Sequence variants of a minibinder against a Rieske domain-containing protein

The binder covered a patch of β-strands, adjoining loops and a helical residue on its target, a Rieske domain-containing protein from Bacteria candidate phyla. This surface combined nonpolar side chains, including a phenylalanine, a proline and a leucine, with several acidic ones. All structures and outcomes described here reflect a computational prediction of the interface, and none was measured in the laboratory.

Target sequence: MARVKVLELAALPPGQAALVSVEGQDVALFHRGNEIFAIGNTCPHQGGNLADGFIEGTIVTCPLHGWEFDLPSGACMTIPGESVPRYAVTVEDGAVFLEEAP

Starting binder sequence (84 residues): MFEIVRPFLGRRFRGDLREMRRHFIRAARHFARVAKRELGISDEEQRRLLERLLEPFRNARSLDDYTRANLRMFEILAEFRRSR

Co-folded model of the target and the binder:
Amino acid sequence: MARVKVLELAALPPGQAALVSVEGQDVALFHRGNEIFAIGNTCPHQGGNLADGFIEGTIVTCPLHGWEFDLPSGACMTIPGESVPRYAVTVEDGAVFLEEAP
Amino acid sequence: MFEIVRPFLGRRFRGDLREMRRHFIRAARHFARVAKRELGISDEEQRRLLERLLEPFRNARSLDDYTRANLRMFEILAEFRRSR
């Protein structure tokens, strides 16, 4: 995936989450401290929206059945071996860009 | 699920039961707000749902208790969605 601008940084204040669509894929963004994390929005269990999840530290809890995902890696902490896609995030000139993580 | 979730919570909170309780209370409040938005329920219904979500944690005293209460909270949320 080429690098894509997905929103203005001002639209994602610290502590907030946002849902964006990139090339037909829903991506949840989370502004935590001085970092923005981006992972696939759709929980692999039964399709819960991770952008609506409860966030504490760098872990998001899916609102449907409480599966927990590590924001830096996209790995499911609740069920070993499960994950959501992780995206690389850059911020330039007040804009947030995504690309698939290496 | 208990056998999977318990070790994860143990590692995450390192036995700090007060931190676990604060975390789950905040989670319950958040999920009641999400339910209100998703289902269009009244503030009164949201408040009653929150009371139900918090009940399993009232007497939780151990990692095992918090693990069971966490699983029960999501069962309650699922039951609530089905009743709509």

The binder's first helix lay against target Ile59, Glu68 and Met77 to Ile79. Its second helix crossed target Asp52, Phe54 and Glu56, and its fourth met target Pro63 to Gly66. Each design was made from, and compared with, the best sequence up to that point, termed the parent sequence. All mutations were in the binder.

(1) The first design placed tyrosine, leucine and valine in place of Phe8, Phe31 and Ala35, respectively. Phe8 had rested on target Glu68 and Met77, and Phe31 on target Phe54, Thr61, Cys62 and Pro63, while Ala35 had no consistent contact. The prediction indicated that these mutations may render the binder far less potent at binding than the parent sequence. No reliable bound arrangement emerged, and this design alone could not show which mutation was responsible.

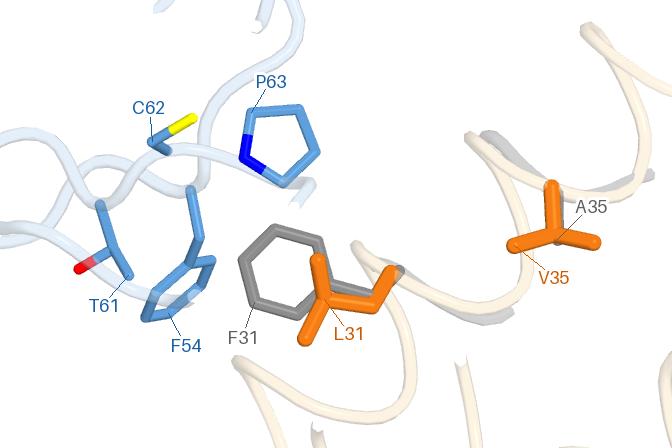
Leucine in place of Phe31 and valine in place of Ala35, overlaid on the parent pose near target Phe54, Thr61, Cys62 and Pro63, with old side chains gray, new ones orange and target residues blue. Dashes in these pictures mark polar contacts in a single prediction; only those that persist from model to model count as bonds in the text.

(2) Leucine was introduced in place of both Val5, which had grazed target Thr78, and Arg26, which had lain against target Phe54 and formed a salt bridge with target Glu56. Carrying both mutations, the binder was greatly impaired in predicted binding and could not be placed with confidence. Loss of the salt bridge was a plausible cause, although neither mutation was tested alone.

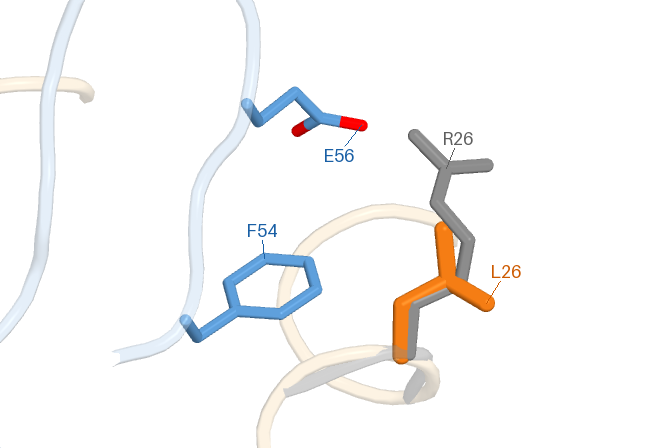
Leucine in place of Arg26, overlaid on the parent pose beside target Phe54 and Glu56.

(3) This design had glycine in place of Phe74 and leucine in place of Arg81. Phe74 had covered target Pro63 through Gly66, and Arg81 had leaned on target Leu64. The paired change sharply decreased predicted affinity, leaving the complex poorly defined. Glycine removes the whole side chain and tends to destabilize helices, either of which could have contributed.

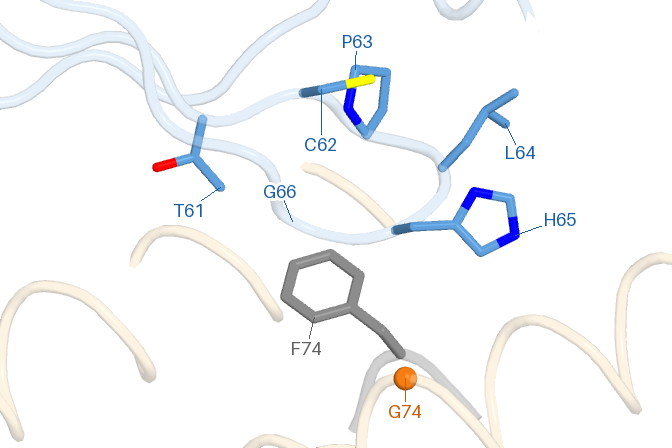
Glycine in place of Phe74, overlaid on the parent pose beside target Thr61 to Gly66.

(4) Glutamine was put in place of His30, which had hydrogen-bonded to the backbone of target Asp52 and Gly53 and packed against target Gly53 and Phe54. Modelling suggested that this mutation may render the binder much less potent, and it gave no dependable binding mode. Glutamine can also form hydrogen bonds, so the flat, rigid shape of the histidine ring probably mattered as well.

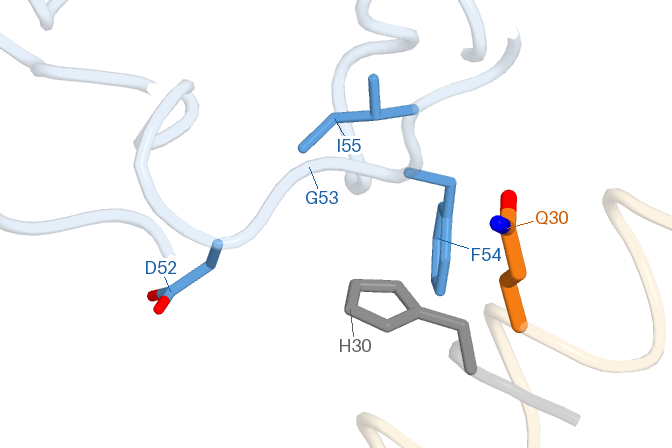
Glutamine in place of His30, with target Asp52 to Ile55.

(5) Leucine in place of Phe31 was tested alone, removing the ring that had touched target Phe54 and Thr61 to Pro63. With this mutation, the binder was severely impaired in computed binding, and its position became uncertain. Leucine is hydrophobic but presumably too small to fill the same space. This mutation could by itself have accounted for the outcome of design 1.

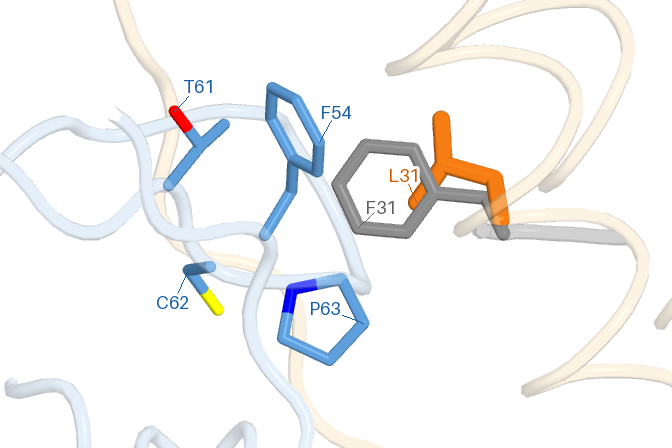
Leucine in place of Phe31, overlaid on the parent pose beside target Phe54 and Thr61 to Pro63.

(6) Threonine was placed in place of Phe74, the binder's contact with target Pro63 through Gly66. The change greatly decreased predicted affinity, and no trustworthy complex was obtained. A small, polar, β-branched residue was unlikely to cover this turn of the target as a phenyl ring had.

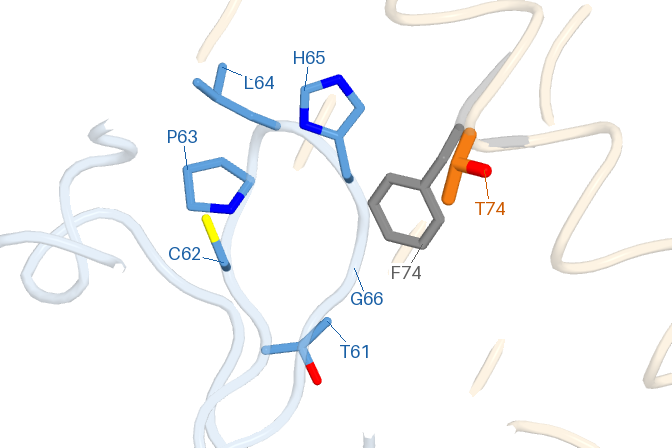
Threonine in place of Phe74, overlaid on the parent pose beside target Thr61 to Gly66.

(7) Methionine was introduced in place of Arg81, which had rested against target Leu64. This mutation was predicted to render the binder far less potent, with no settled orientation on the target. The contacts did not explain the result, since methionine should also pack well against leucine.

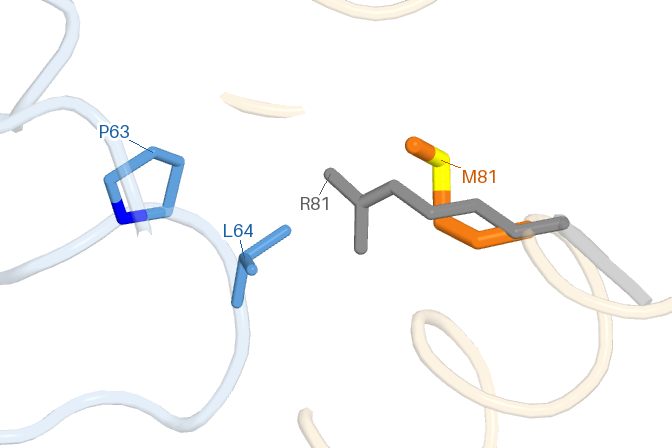
Methionine in place of Arg81, overlaid on the parent pose beside target Pro63 and Leu64.

(8) Aspartate in place of His30 was combined with leucine in place of Phe74, altering the contacts with target Asp52 to Phe54 and Pro63 to Gly66, respectively. Carrying these mutations, the binder was strongly impaired in modelled binding and had no reliable placement. The aspartate may have been repelled by target Asp52, and leucine offered less surface than phenylalanine, but their effects could not be separated.

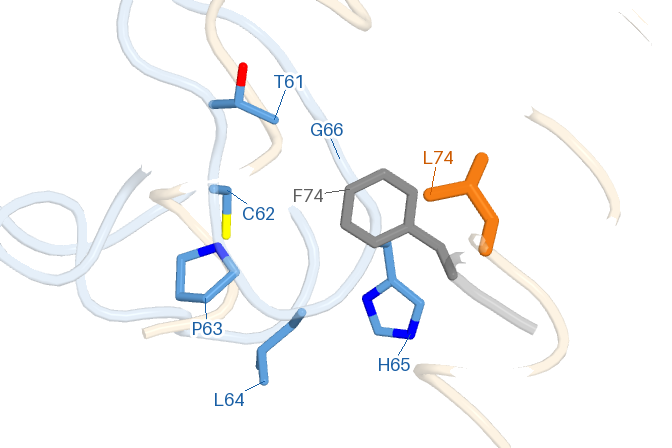
Leucine in place of Phe74, overlaid on the parent pose beside target Thr61 to Gly66.

(9) Tyrosine was put in place of Ala27, whose methyl group had sat against target Phe54. The change markedly decreased expected affinity, and the bound structure was left unresolved. The helix probably approached the target too closely here to admit a large ring.

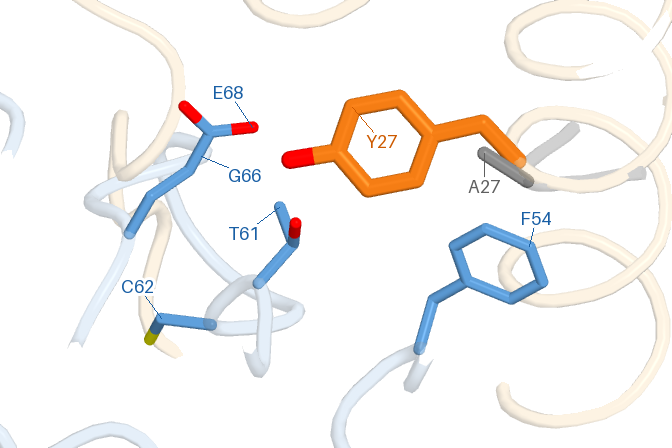
Tyrosine in place of Ala27, overlaid on the parent pose beside target Phe54, Thr61, Cys62, Gly66 and Glu68.

(10) This design had tryptophan in place of Arg26, the partner of target Phe54 and Glu56. By prediction, the mutation may render the binder much less potent than the parent sequence. No convincing complex formed in the model. Like leucine in design 2, tryptophan offered nonpolar surface without charge, suggesting that pairing with target Glu56 was important.

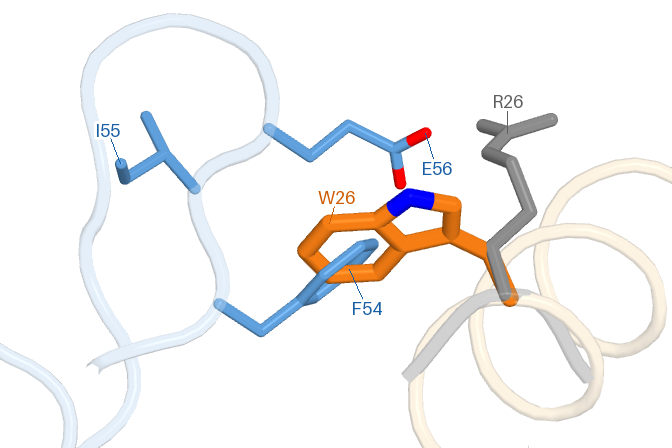
Tryptophan in place of Arg26, overlaid on the parent pose beside target Phe54, Ile55 and Glu56.

(11) Aspartate was introduced in place of Met1, which had brushed target Trp67, and lysine in place of Arg37, which had formed a salt bridge with target Asp52. Carrying both, the binder was improved in predicted binding, and this design replaced the starting binder as the parent sequence. Neither new residue contacted the target consistently, but binder Arg11 gained a hydrogen bond to the backbone of target Met77. The benefit may therefore have been indirect.

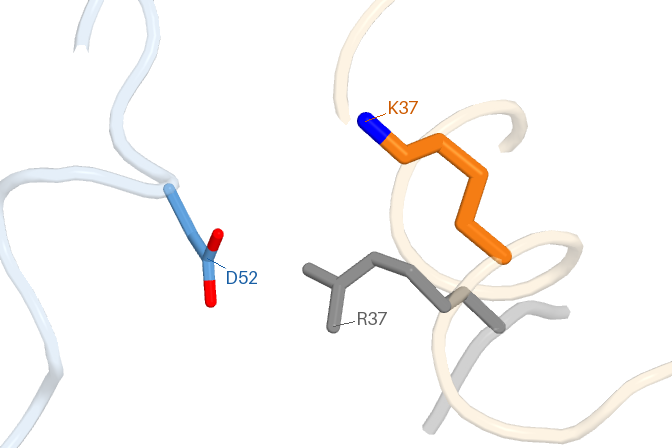
Lysine in place of Arg37, with target Asp52.

(12) This design carried glutamate in place of Arg11, leucine in place of Ala27 and phenylalanine in place of His30. Arg11 had bonded to the target backbone at Met77, and His30 at Asp52 and Gly53, while Ala27 had touched target Phe54. Together the changes greatly decreased predicted affinity. Leu27 packed against target Phe54 and Thr61, and Phe30 against target Gly53, Phe54 and Pro63, but Glu11 made no lasting contact. Although some contacts appeared elsewhere, the original backbone bonds were gone and binder His23 no longer rested on target Phe54. Added nonpolar bulk apparently did not compensate for these losses.

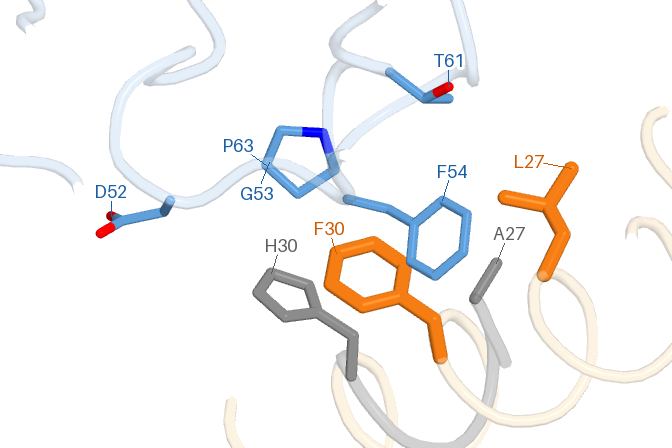
Phenylalanine in place of His30 and leucine in place of Ala27, with target Asp52, Gly53, Phe54, Thr61 and Pro63.

(13) Methionine was restored in place of Asp1, which had no stable target contact. The mutation was predicted to render the binder less potent than the parent sequence, so aspartate was kept. Met1 again grazed target Trp67, while the bond from binder Arg11 to target Met77 disappeared, a possible reason for the decline in this background.

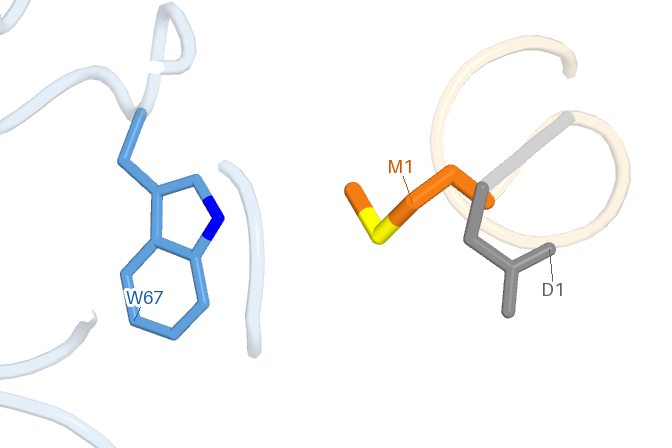
Methionine in place of Asp1, with target Trp67.

(14) Tyrosine in place of Phe8 was combined with valine in place of Ala35 and arginine in place of Lys37. Phe8 had lain on target Glu68, Met77 and Thr78, whereas the other two had no persistent contacts. With these mutations, the binder was improved in computed binding and became the parent sequence. Tyr8 kept the packing and added a hydrogen bond to target Glu68, Arg37 regained its salt bridge with target Asp52, and Val35 made no regular contact. Binder His23 also bonded to target Glu68, while binder Arg11 lost its backbone bond. Better pairing with the acidic residues probably helped, although no single mutation could be credited.

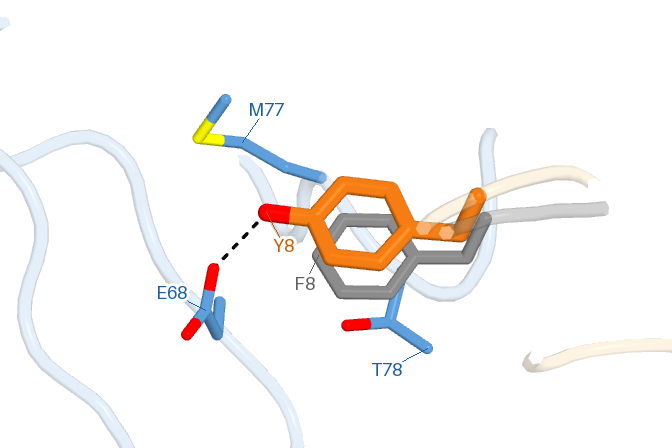
Tyrosine in place of Phe8, with target Glu68, Met77 and Thr78.

(15) Asparagine was put in place of His23 and glycine in place of Arg37. His23 had packed against target Phe54 and Glu56 and hydrogen-bonded to target Glu56 and Glu68, and Arg37 had paired with target Asp52. The double change sharply decreased modelled affinity and left the binder's position in doubt. Asparagine may have been too short to reach the glutamates, while glycine removed a charge and may have loosened the helix.

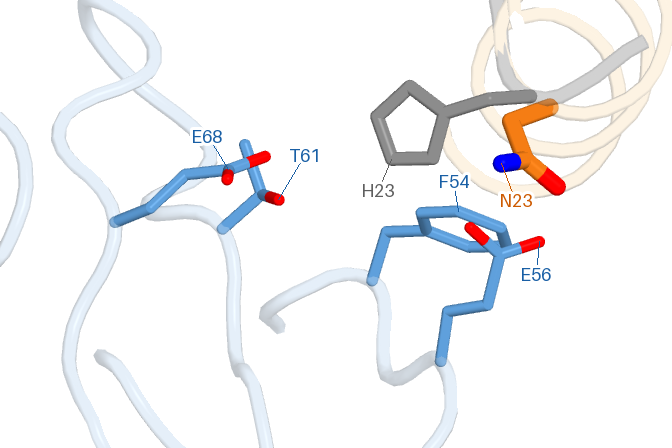
Asparagine in place of His23, overlaid on the parent pose beside target Phe54, Glu56, Thr61 and Glu68.

(16) This design had alanine in place of Arg12, tyrosine in place of His23 and isoleucine in place of Phe31. Arg12 had touched target Ile59 and formed salt bridges with target Glu56 and Glu68, both also partners of His23. Phe31 had contacted target Gly53, Phe54 and Thr61 to Pro63. The prediction was that these mutations may render the binder far less potent, and no credible complex resulted. Lost charge pairing and poorer packing could both have contributed.

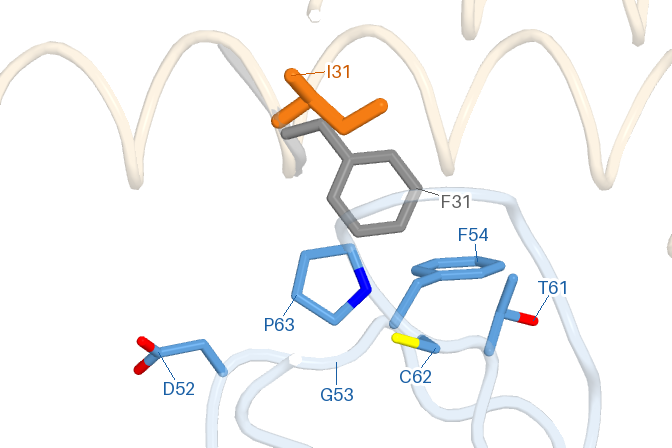
Isoleucine in place of Phe31, overlaid on the parent pose beside target Asp52 to Phe54 and Thr61 to Pro63.

(17) Tyrosine in place of His23, the neighbour of target Phe54, Glu56 and Glu68, was examined alone. Carrying it, the binder was greatly impaired in predicted binding. Tyr23 retained the packing and hydrogen-bonded to target Thr61 and Glu68, but target Glu56 lost both its hydrogen bond from this position and its salt bridge with binder Arg12. The longer side chain may have disturbed this polar network, though the contacts only partly explained so large an effect.

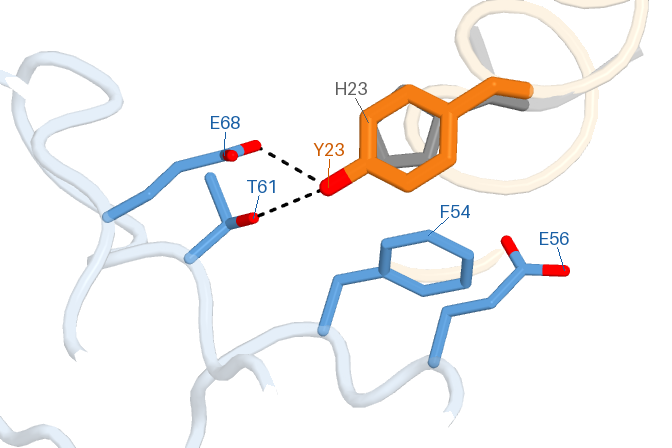
Tyrosine in place of His23, with target Phe54, Glu56, Thr61 and Glu68.

(18) Methionine was again put in place of Asp1, which still lacked a stable contact, now alongside binder Tyr8, Val35 and Arg37. The change increased predicted affinity and was retained. Met1 lightly touched target Trp67, while binder Arg12 lost its salt bridge with target Glu56 and binder His23 its bond to target Glu68. These contacts did not explain the gain. The contrast with design 13 suggested that the effect depended on the surrounding sequence.

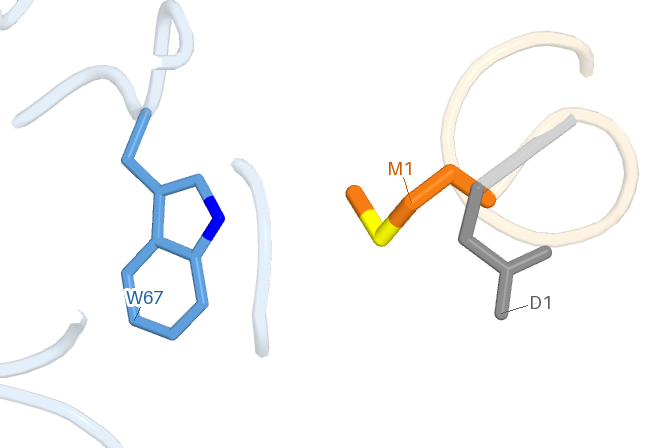
Methionine in place of Asp1, with target Trp67.

Design 18 was the best overall, with a confidently modelled interface and far better predicted binding than the starting binder. It differed from the start only by tyrosine in place of Phe8 and valine in place of Ala35.

Final binder sequence: MFEIVRPYLGRRFRGDLREMRRHFIRAARHFARVVKRELGISDEEQRRLLERLLEPFRNARSLDDYTRANLRMFEILAEFRRSR

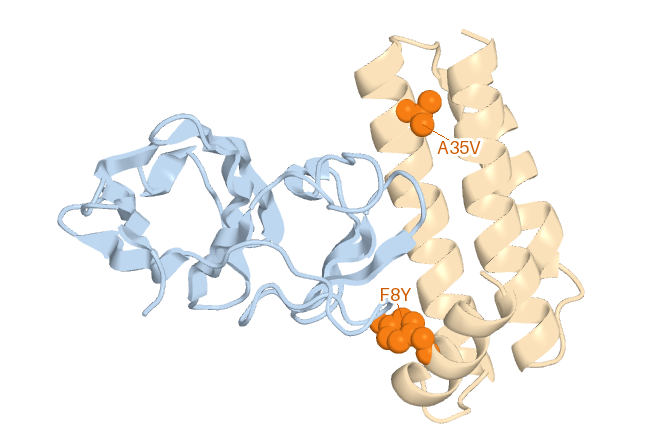
The final complex, with the target pale blue, the binder pale orange, and binder Tyr8 and Val35 as orange spheres.

Overall, the predictions favored a binder that fitted closely around target Phe54, with histidines at binder positions 23 and 30 for packing and hydrogen bonding, a small alanine at 27 and phenylalanine at 31. They also favored phenylalanine at 74 over target Pro63 to Gly66, and arginine at 81 beside target Leu64. The acidic target residues Glu68, Glu56 and Asp52 were met by binder arginines at 12, 26 and 37, respectively. Tyrosine at 8, which donated a hydrogen bond to target Glu68, was favored together with valine at 35, while position 1 showed no consistent preference. The predictions disfavored smaller side chains at 31 or 74, bulk at 27, loss of arginine at 26 or 81, and every tested replacement of the two histidines.